# Fitting a minibinder to a putative pre-16S rRNA nuclease

The site on this putative pre-16S rRNA nuclease poses a problem of mixed chemistry. Its helices set hydrophobic side chains among charged and polar ones, and a binder has to accommodate both on a single face.

Target sequence: MSDTHKPEPAEGTPPPRYLGLDVGTKRIGIAVSDELGLTAQPVMTLETRRNPREDLRSIARLARRHSVVGIVVGNPLHISGESSPRAAKVQAFAAELGELTGLPIHLWDERLTSREAHQILYEAGHARQEHKELVDQVAATLILQSFLDERGRAGVRLSDL

Starting minibinder, 63 residues: QKKYVELTERYEDGKLVVTLVIEDLKGRLRRKTTEGMPPEETRRQRRRMTVKAAVLRFLNENQ

This is the structural model for those sequences.
Amino acid sequence: MSDTHKPEPAEGTPPPRYLGLDVGTKRIGIAVSDELGLTAQPVMTLETRRNPREDLRSIARLARRHSVVGIVVGNPLHISGESSPRAAKVQAFAAELGELTGLPIHLWDERLTSREAHQILYEAGHARQEHKELVDQVAATLILQSFLDERGRAGVRLSDL
Amino acid sequence: QKKYVELTERYEDGKLVVTLVIEDLKGRLRRKTTEGMPPEETRRQRRRMTVKAAVLRFLNENQ
Repeated sequence: MSDTHKPEPAEGTPPPRYLGLDVGTKRIGIAVSDELGLTAQPVMTLETRRNPREDLRSIARLARRHSVVGIVVGNPLHISGESSPRAAKVQAFAAELGELTGLPIHLWDERLTSREAHQILYEAGHARQEHKELVDQVAATLILQSFLDERGRAGVRLSDL
Repeated sequence: QKKYVELTERYEDGKLVVTLVIEDLKGRLRRKTTEGMPPEETRRQRRRMTVKAAVLRFLNENQ
């Protein structure tokens, strides 16, 4: 489908961006959507601090820097789908992040993303990589990409929610 | 040293076809495509290919 009418770029309506998080005990994997809001990209791995408020502030700064409109947080349910003490801690962290940033928080099913992340790294030439930090970033990317894909089903628009 | 990565998407006969071309550690180009796959498998593989491309581009910029 060629676009015979090229609309002027929408000024004042930047593409919606999202931050994606894989919150773990020792590390937080971080991803962000691209300029078009369509593709998740890895950003970094944040090593958790003894004071979780420092982690919240660091993530809030990243959200602000990238002008995100929402934050997607992996929900580490049990493999059975049931909640867990770990899931409760992640949900509390996400709630505090929502209060701190004023942004919507989207809890997203992350079951088995770590295993898939390892698979992707092996397929992408793992011999030159440190797996632990990259696994966390890839997991965050997978979580965020799954969210973006779900929102895109209804016509490639991420702003309809 | 930057490695080649290209992800393309196109429609053929109303079906999405996604192709990923990447450079392996020996400098050979490896090609993966969803051509001929059912739509649900295409969607699943597209997600993996998209993330893999993003990871490779990230590694190219952060060596």

Structures and binding changes alike are computed, with each variant judged on its modelled interface and nothing measured. Each mutant is made from the running best, initially the starting design. Edited residues are the binder's, and the partners they touch are the target's.

## Val51Gln

Val51, on the binder's helix, rests against Thr141, Leu142 and Gln145. With glutamine, predicted affinity is lower. The mutant has no reliable placement, but a longer, polar side chain probably suits this partly hydrophobic patch poorly.

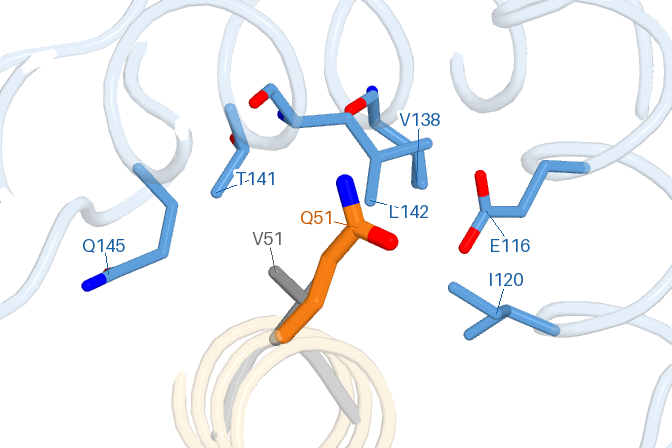
Val51Gln overlaid on the earlier pose, with the old side chain gray, the new one orange and target residues, including Thr141, Leu142 and Gln145, blue. Throughout, dashed lines are the polar contacts of just the one model drawn; the discussion ignores those that don't recur across predictions.

## Arg43Ile

Arg43, earlier in the helix, only grazes Arg153. Isoleucine brings a predicted loss and leaves the pose uncertain. Removing one of two neighboring positive charges might have helped, so the contacts do not explain this.

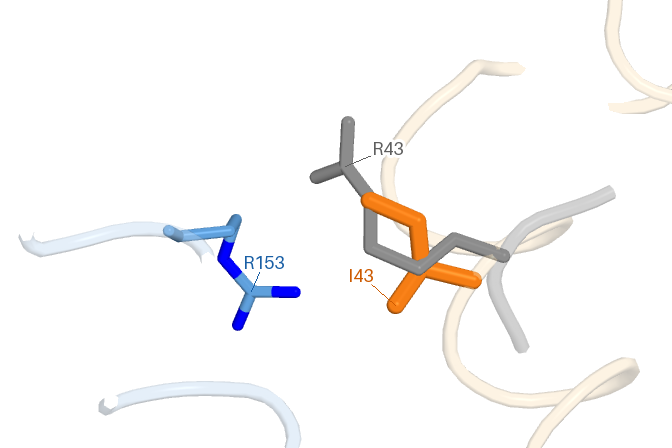
Arg43Ile beside the target's Arg153.

## Arg48Ile

Arg48 forms salt bridges from the helix to Glu116 and Glu123. The isoleucine mutant scores above the start and becomes the running best. The binder shifts, and Ile48 lightly touches Ile120. Salt bridges carry a desolvation cost, and giving these up may allow a better overall fit.

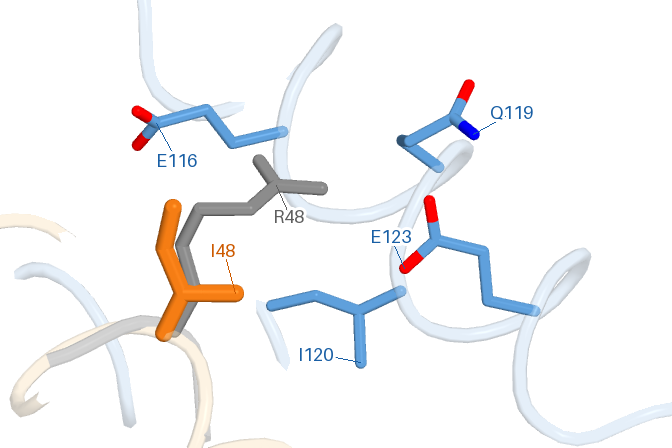
Arg48Ile with the target's Glu116, Gln119, Ile120 and Glu123.

## Leu59Ala

Near the end of the helix, Leu59 lies against His126 and Leu134. Alanine gives a large predicted loss. No dependable pose emerges, though a methyl group is plausibly too short to reach either partner.

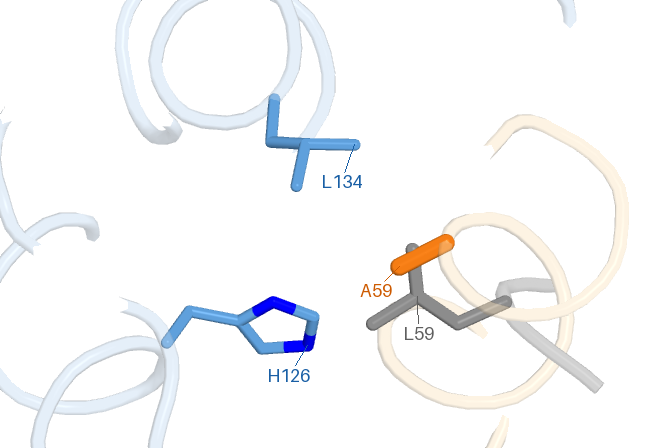
Leu59Ala with the target's His126 and Leu134.

## Tyr11Ile

Tyr11, on the first strand, has no lasting contact with the target. Isoleucine leaves predicted affinity about the same and is not kept. It finds no partner either, as suits a position outside the main interface.

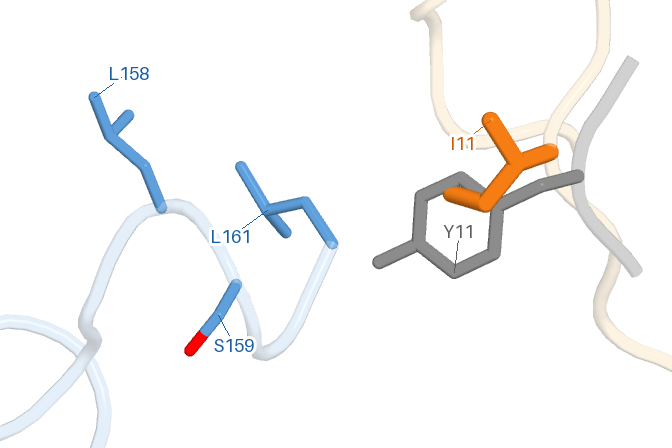
Tyr11Ile with the target's Leu158, Ser159 and Leu161.

## Phe58Ser

Phe58 leans from the helix onto Pro42. The serine mutant scores about level with the running best, so phenylalanine stays. Serine still touches Pro42, suggesting that the ring is dispensable.

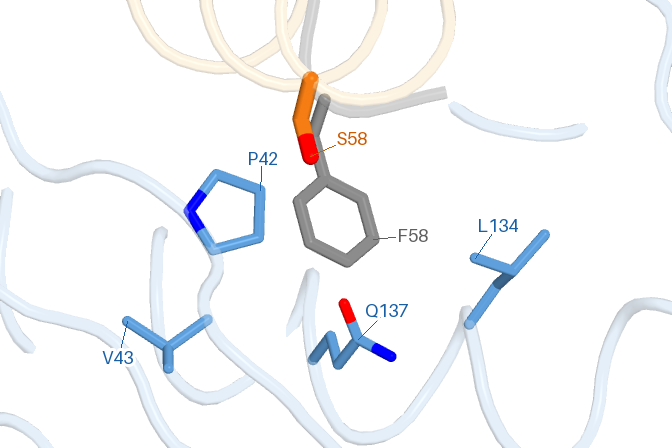
Phe58Ser with the target's Pro42, Val43 and Gln137.

## Leu59Asn

Asparagine replaces the leucine that contacts His126 and Leu134. This is predicted to weaken binding. The pose is unresolved, but the short amide may neither replace leucine's packing nor reach a polar partner.

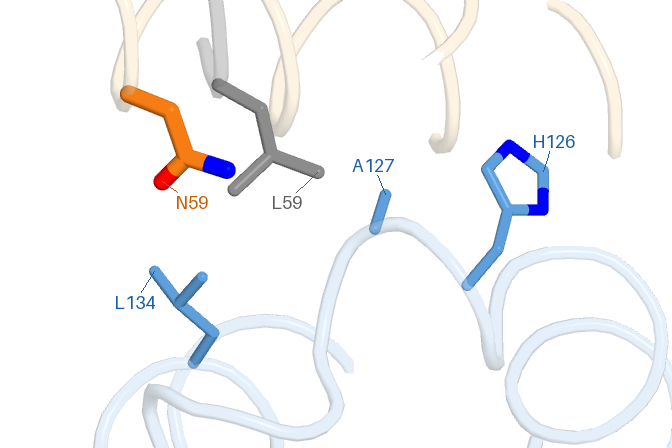
Leu59Asn with the target's His126, Ala127 and Leu134.

## Ala54His

Ala54, on the helix, brushes the target strand at Ala40, Gln41 and Pro42. The histidine mutant scores below the running best. It cannot be placed with confidence, and there may be too little room for a ring.

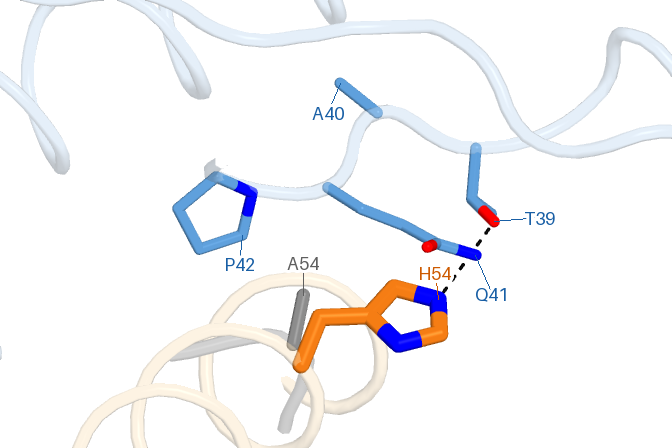
Ala54His with the target's Ala40, Gln41 and Pro42.

## Tyr11Phe

This edit removes the hydroxyl from Tyr11, which has no regular partner. Predicted affinity is essentially unchanged, and tyrosine stays. Phe11 skims Leu158 and Leu161, while the binder's Val51 loses a contact with Ile120. Neither change appears decisive.

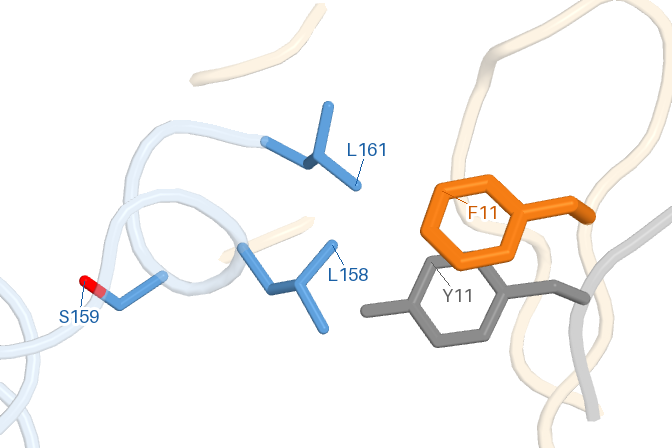
Tyr11Phe with the target's Leu158, Ser159 and Leu161.

## Lys3Arg

Lys3 sits in a loop near the binder's N terminus and makes no consistent target contact. Arginine yields a predicted gain and is carried forward with Ile48. It hydrogen-bonds to the backbone of Ala124, probably because its guanidinium group reaches farther and offers more donors than lysine's amine.

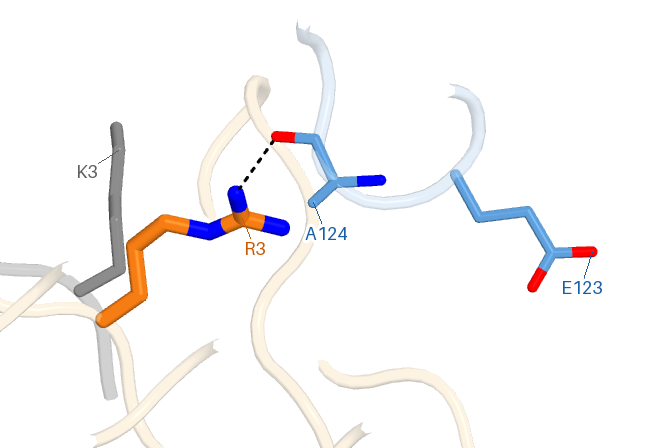
Lys3Arg with the target's Glu123 and Ala124.

## Lys52Leu

On the helix, Lys52 lies along Ile120 and Glu123 and forms a salt bridge with the latter. With leucine, predicted affinity is much higher, making this the running best. Leu52 covers Ile120, Glu123 and Ala124. Elsewhere on the binder, Lys32 pairs with Glu123 and Leu59 loses touch with His126. A likely benefit is that no lysine charge now sits against Ile120, while Glu123 still has a partner.

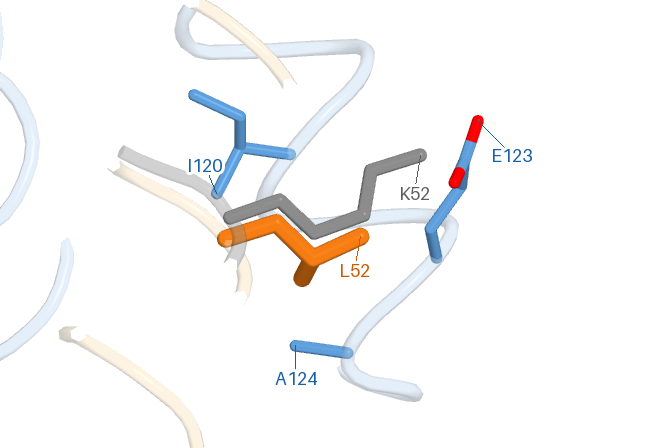
Lys52Leu with the target's Ile120, Glu123 and Ala124.

## Leu59Glu

Leu59 now touches only Leu134. Glutamate makes little difference to predicted binding and is not kept. It rests against His126 and hydrogen-bonds to it, while the binder's Phe58 loses contact with Gln137. That bond may offset the lost packing, although the binder has changed since alanine and asparagine were tried, so the comparison is imperfect.

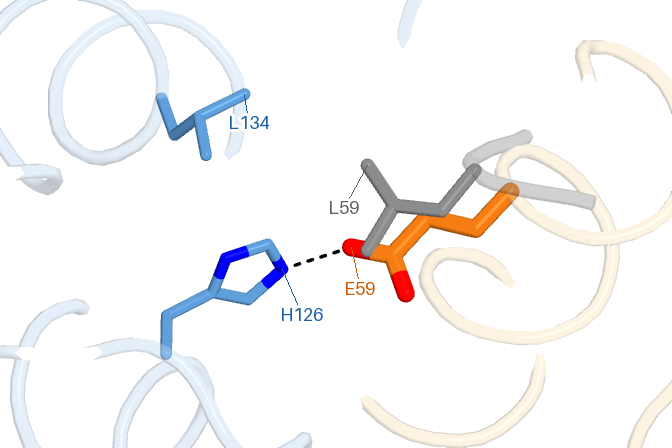
Leu59Glu with the target's His126 and Leu134.

## Leu52Val

Leu52 spans Ile120, Glu123 and Ala124. Shortening it to valine is predicted to weaken binding. Val52 meets Ala117, Ile120 and Leu121, and the binder's Lys32, Gln45 and Ile48 gain contacts, but its Val51 leaves Ile120 and its Leu56 leaves Ala124. Valine's branching close to the backbone may seat the helix less favorably.

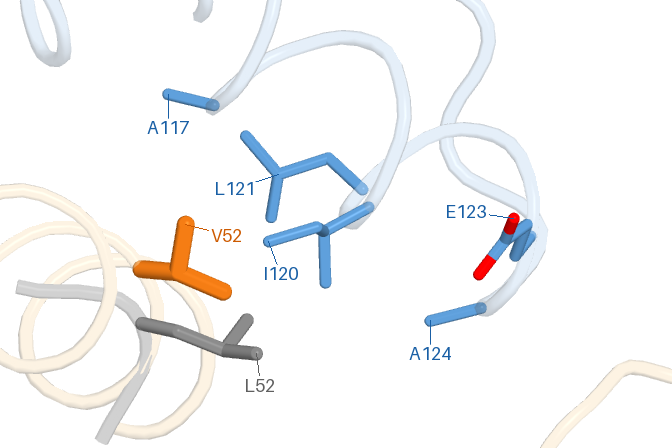
Leu52Val with the target's Ala117, Ile120, Leu121, Glu123 and Ala124.

## Val51Thr

Val51 now nestles among Ile120, Thr141, Leu142 and Gln145. Threonine, almost identical in shape, scores far below the running best. It keeps all these contacts except Gln145, so the likely cost is burying a hydroxyl in place of a methyl. The glutamine result also fits a dislike of polarity here.

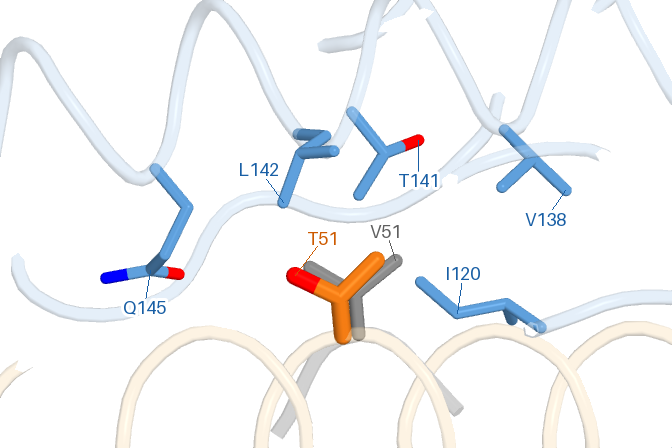
Val51Thr with the target's Ile120, Thr141, Leu142 and Gln145.

## Arg47Gln

Arg47 extends from the helix along Leu142, Gln145 and Ser146 and forms a salt bridge with Glu116. Glutamine causes a large predicted loss. It trades all of this for a hydrogen bond to Asp149, and the binder's Phe58 parts from Gln137. Charge, reach or both seem to matter.

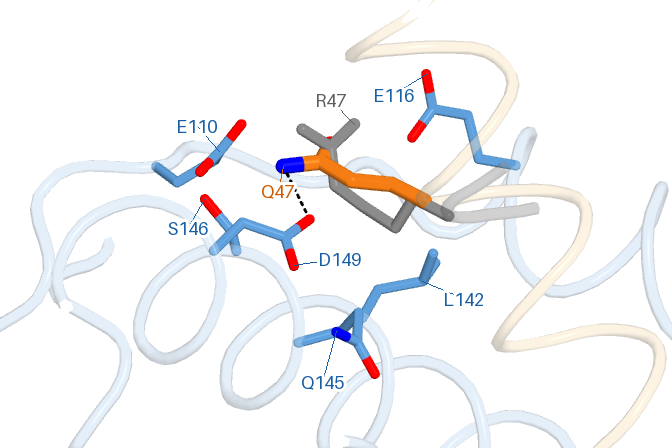
Arg47Gln with the target's Glu116, Leu142, Gln145, Ser146 and Asp149.

## Arg47Lys

Lysine replaces the same arginine, with its bridge to Glu116 and its packing along the target helix. Predicted affinity holds steady, and arginine stays. Lys47 preserves those contacts and adds a hydrogen bond to Ser146, supporting the idea that a long, positive side chain is what counts.

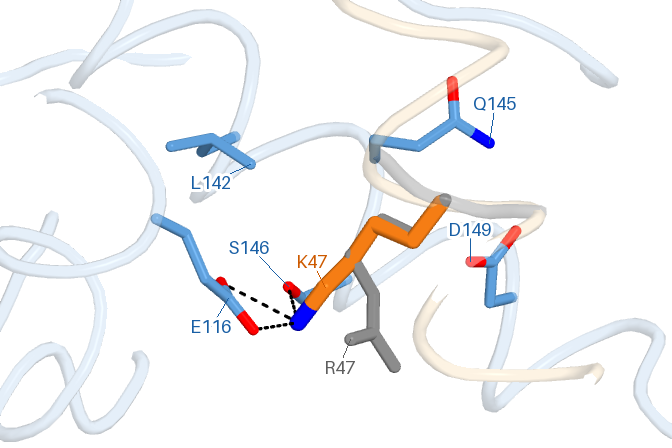
Arg47Lys with the target's Glu116, Leu142, Gln145 and Ser146.

## Leu52Ser

Serine takes the place of Leu52, which contacts Ile120, Glu123 and Ala124. The mutant scores about the same as the running best and is not adopted. Ser52 only grazes Ile120, and the binder's Leu56 loses Ala124, so the contacts do not explain the tolerance. It hints that leucine's predicted gain owes more to removing lysine than to added packing.

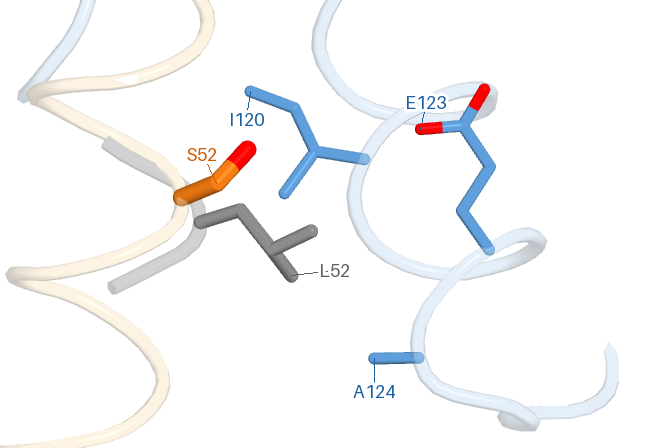
Leu52Ser with the target's Ile120, Glu123 and Ala124.

## The overall best and the target's preferences

The best design carries Lys3Arg, Arg48Ile and Lys52Leu. It scores far above the start, and its interface is modelled with confidence.

Final sequence: QKRYVELTERYEDGKLVVTLVIEDLKGRLRRKTTEGMPPEETRRQRRIMTVLAAVLRFLNENQ

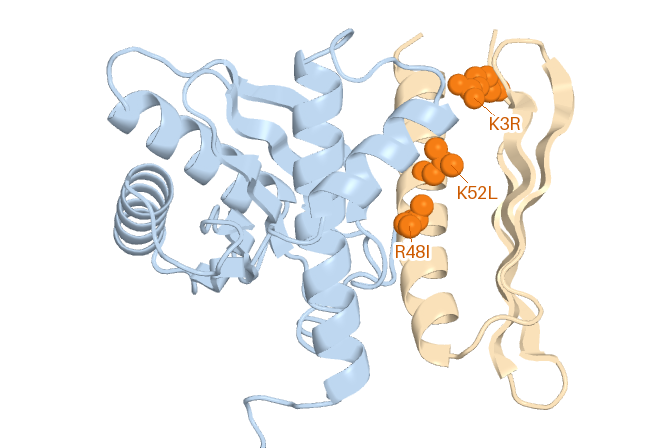
The final complex, with the target pale blue, the binder pale orange and the side chains changed by Lys3Arg, Arg48Ile and Lys52Leu as orange spheres.

The predictions favor a binder helix anchored by a compact, nonpolar residue at 51, against the target's Ile120, Thr141 and Leu142, and by arginine or lysine at 47, reaching Glu116. Near the target's Ile120, they prefer isoleucine at 48 and leucine or serine at 52 to the original positive residues. At the edge, they favor arginine at 3 for the Ala124 backbone. The binder's Lys32, Val55 and Leu56 also make contacts but are untested.

Binder position 59 appears to need enough reach to engage Leu134 or His126, as leucine and glutamate do, while 11 and 58 tolerate the substitutions tried. The predictions argue against polar residues at 51, glutamine at 47, valine at 52, histidine at 54, isoleucine at 43, and alanine or asparagine at 59.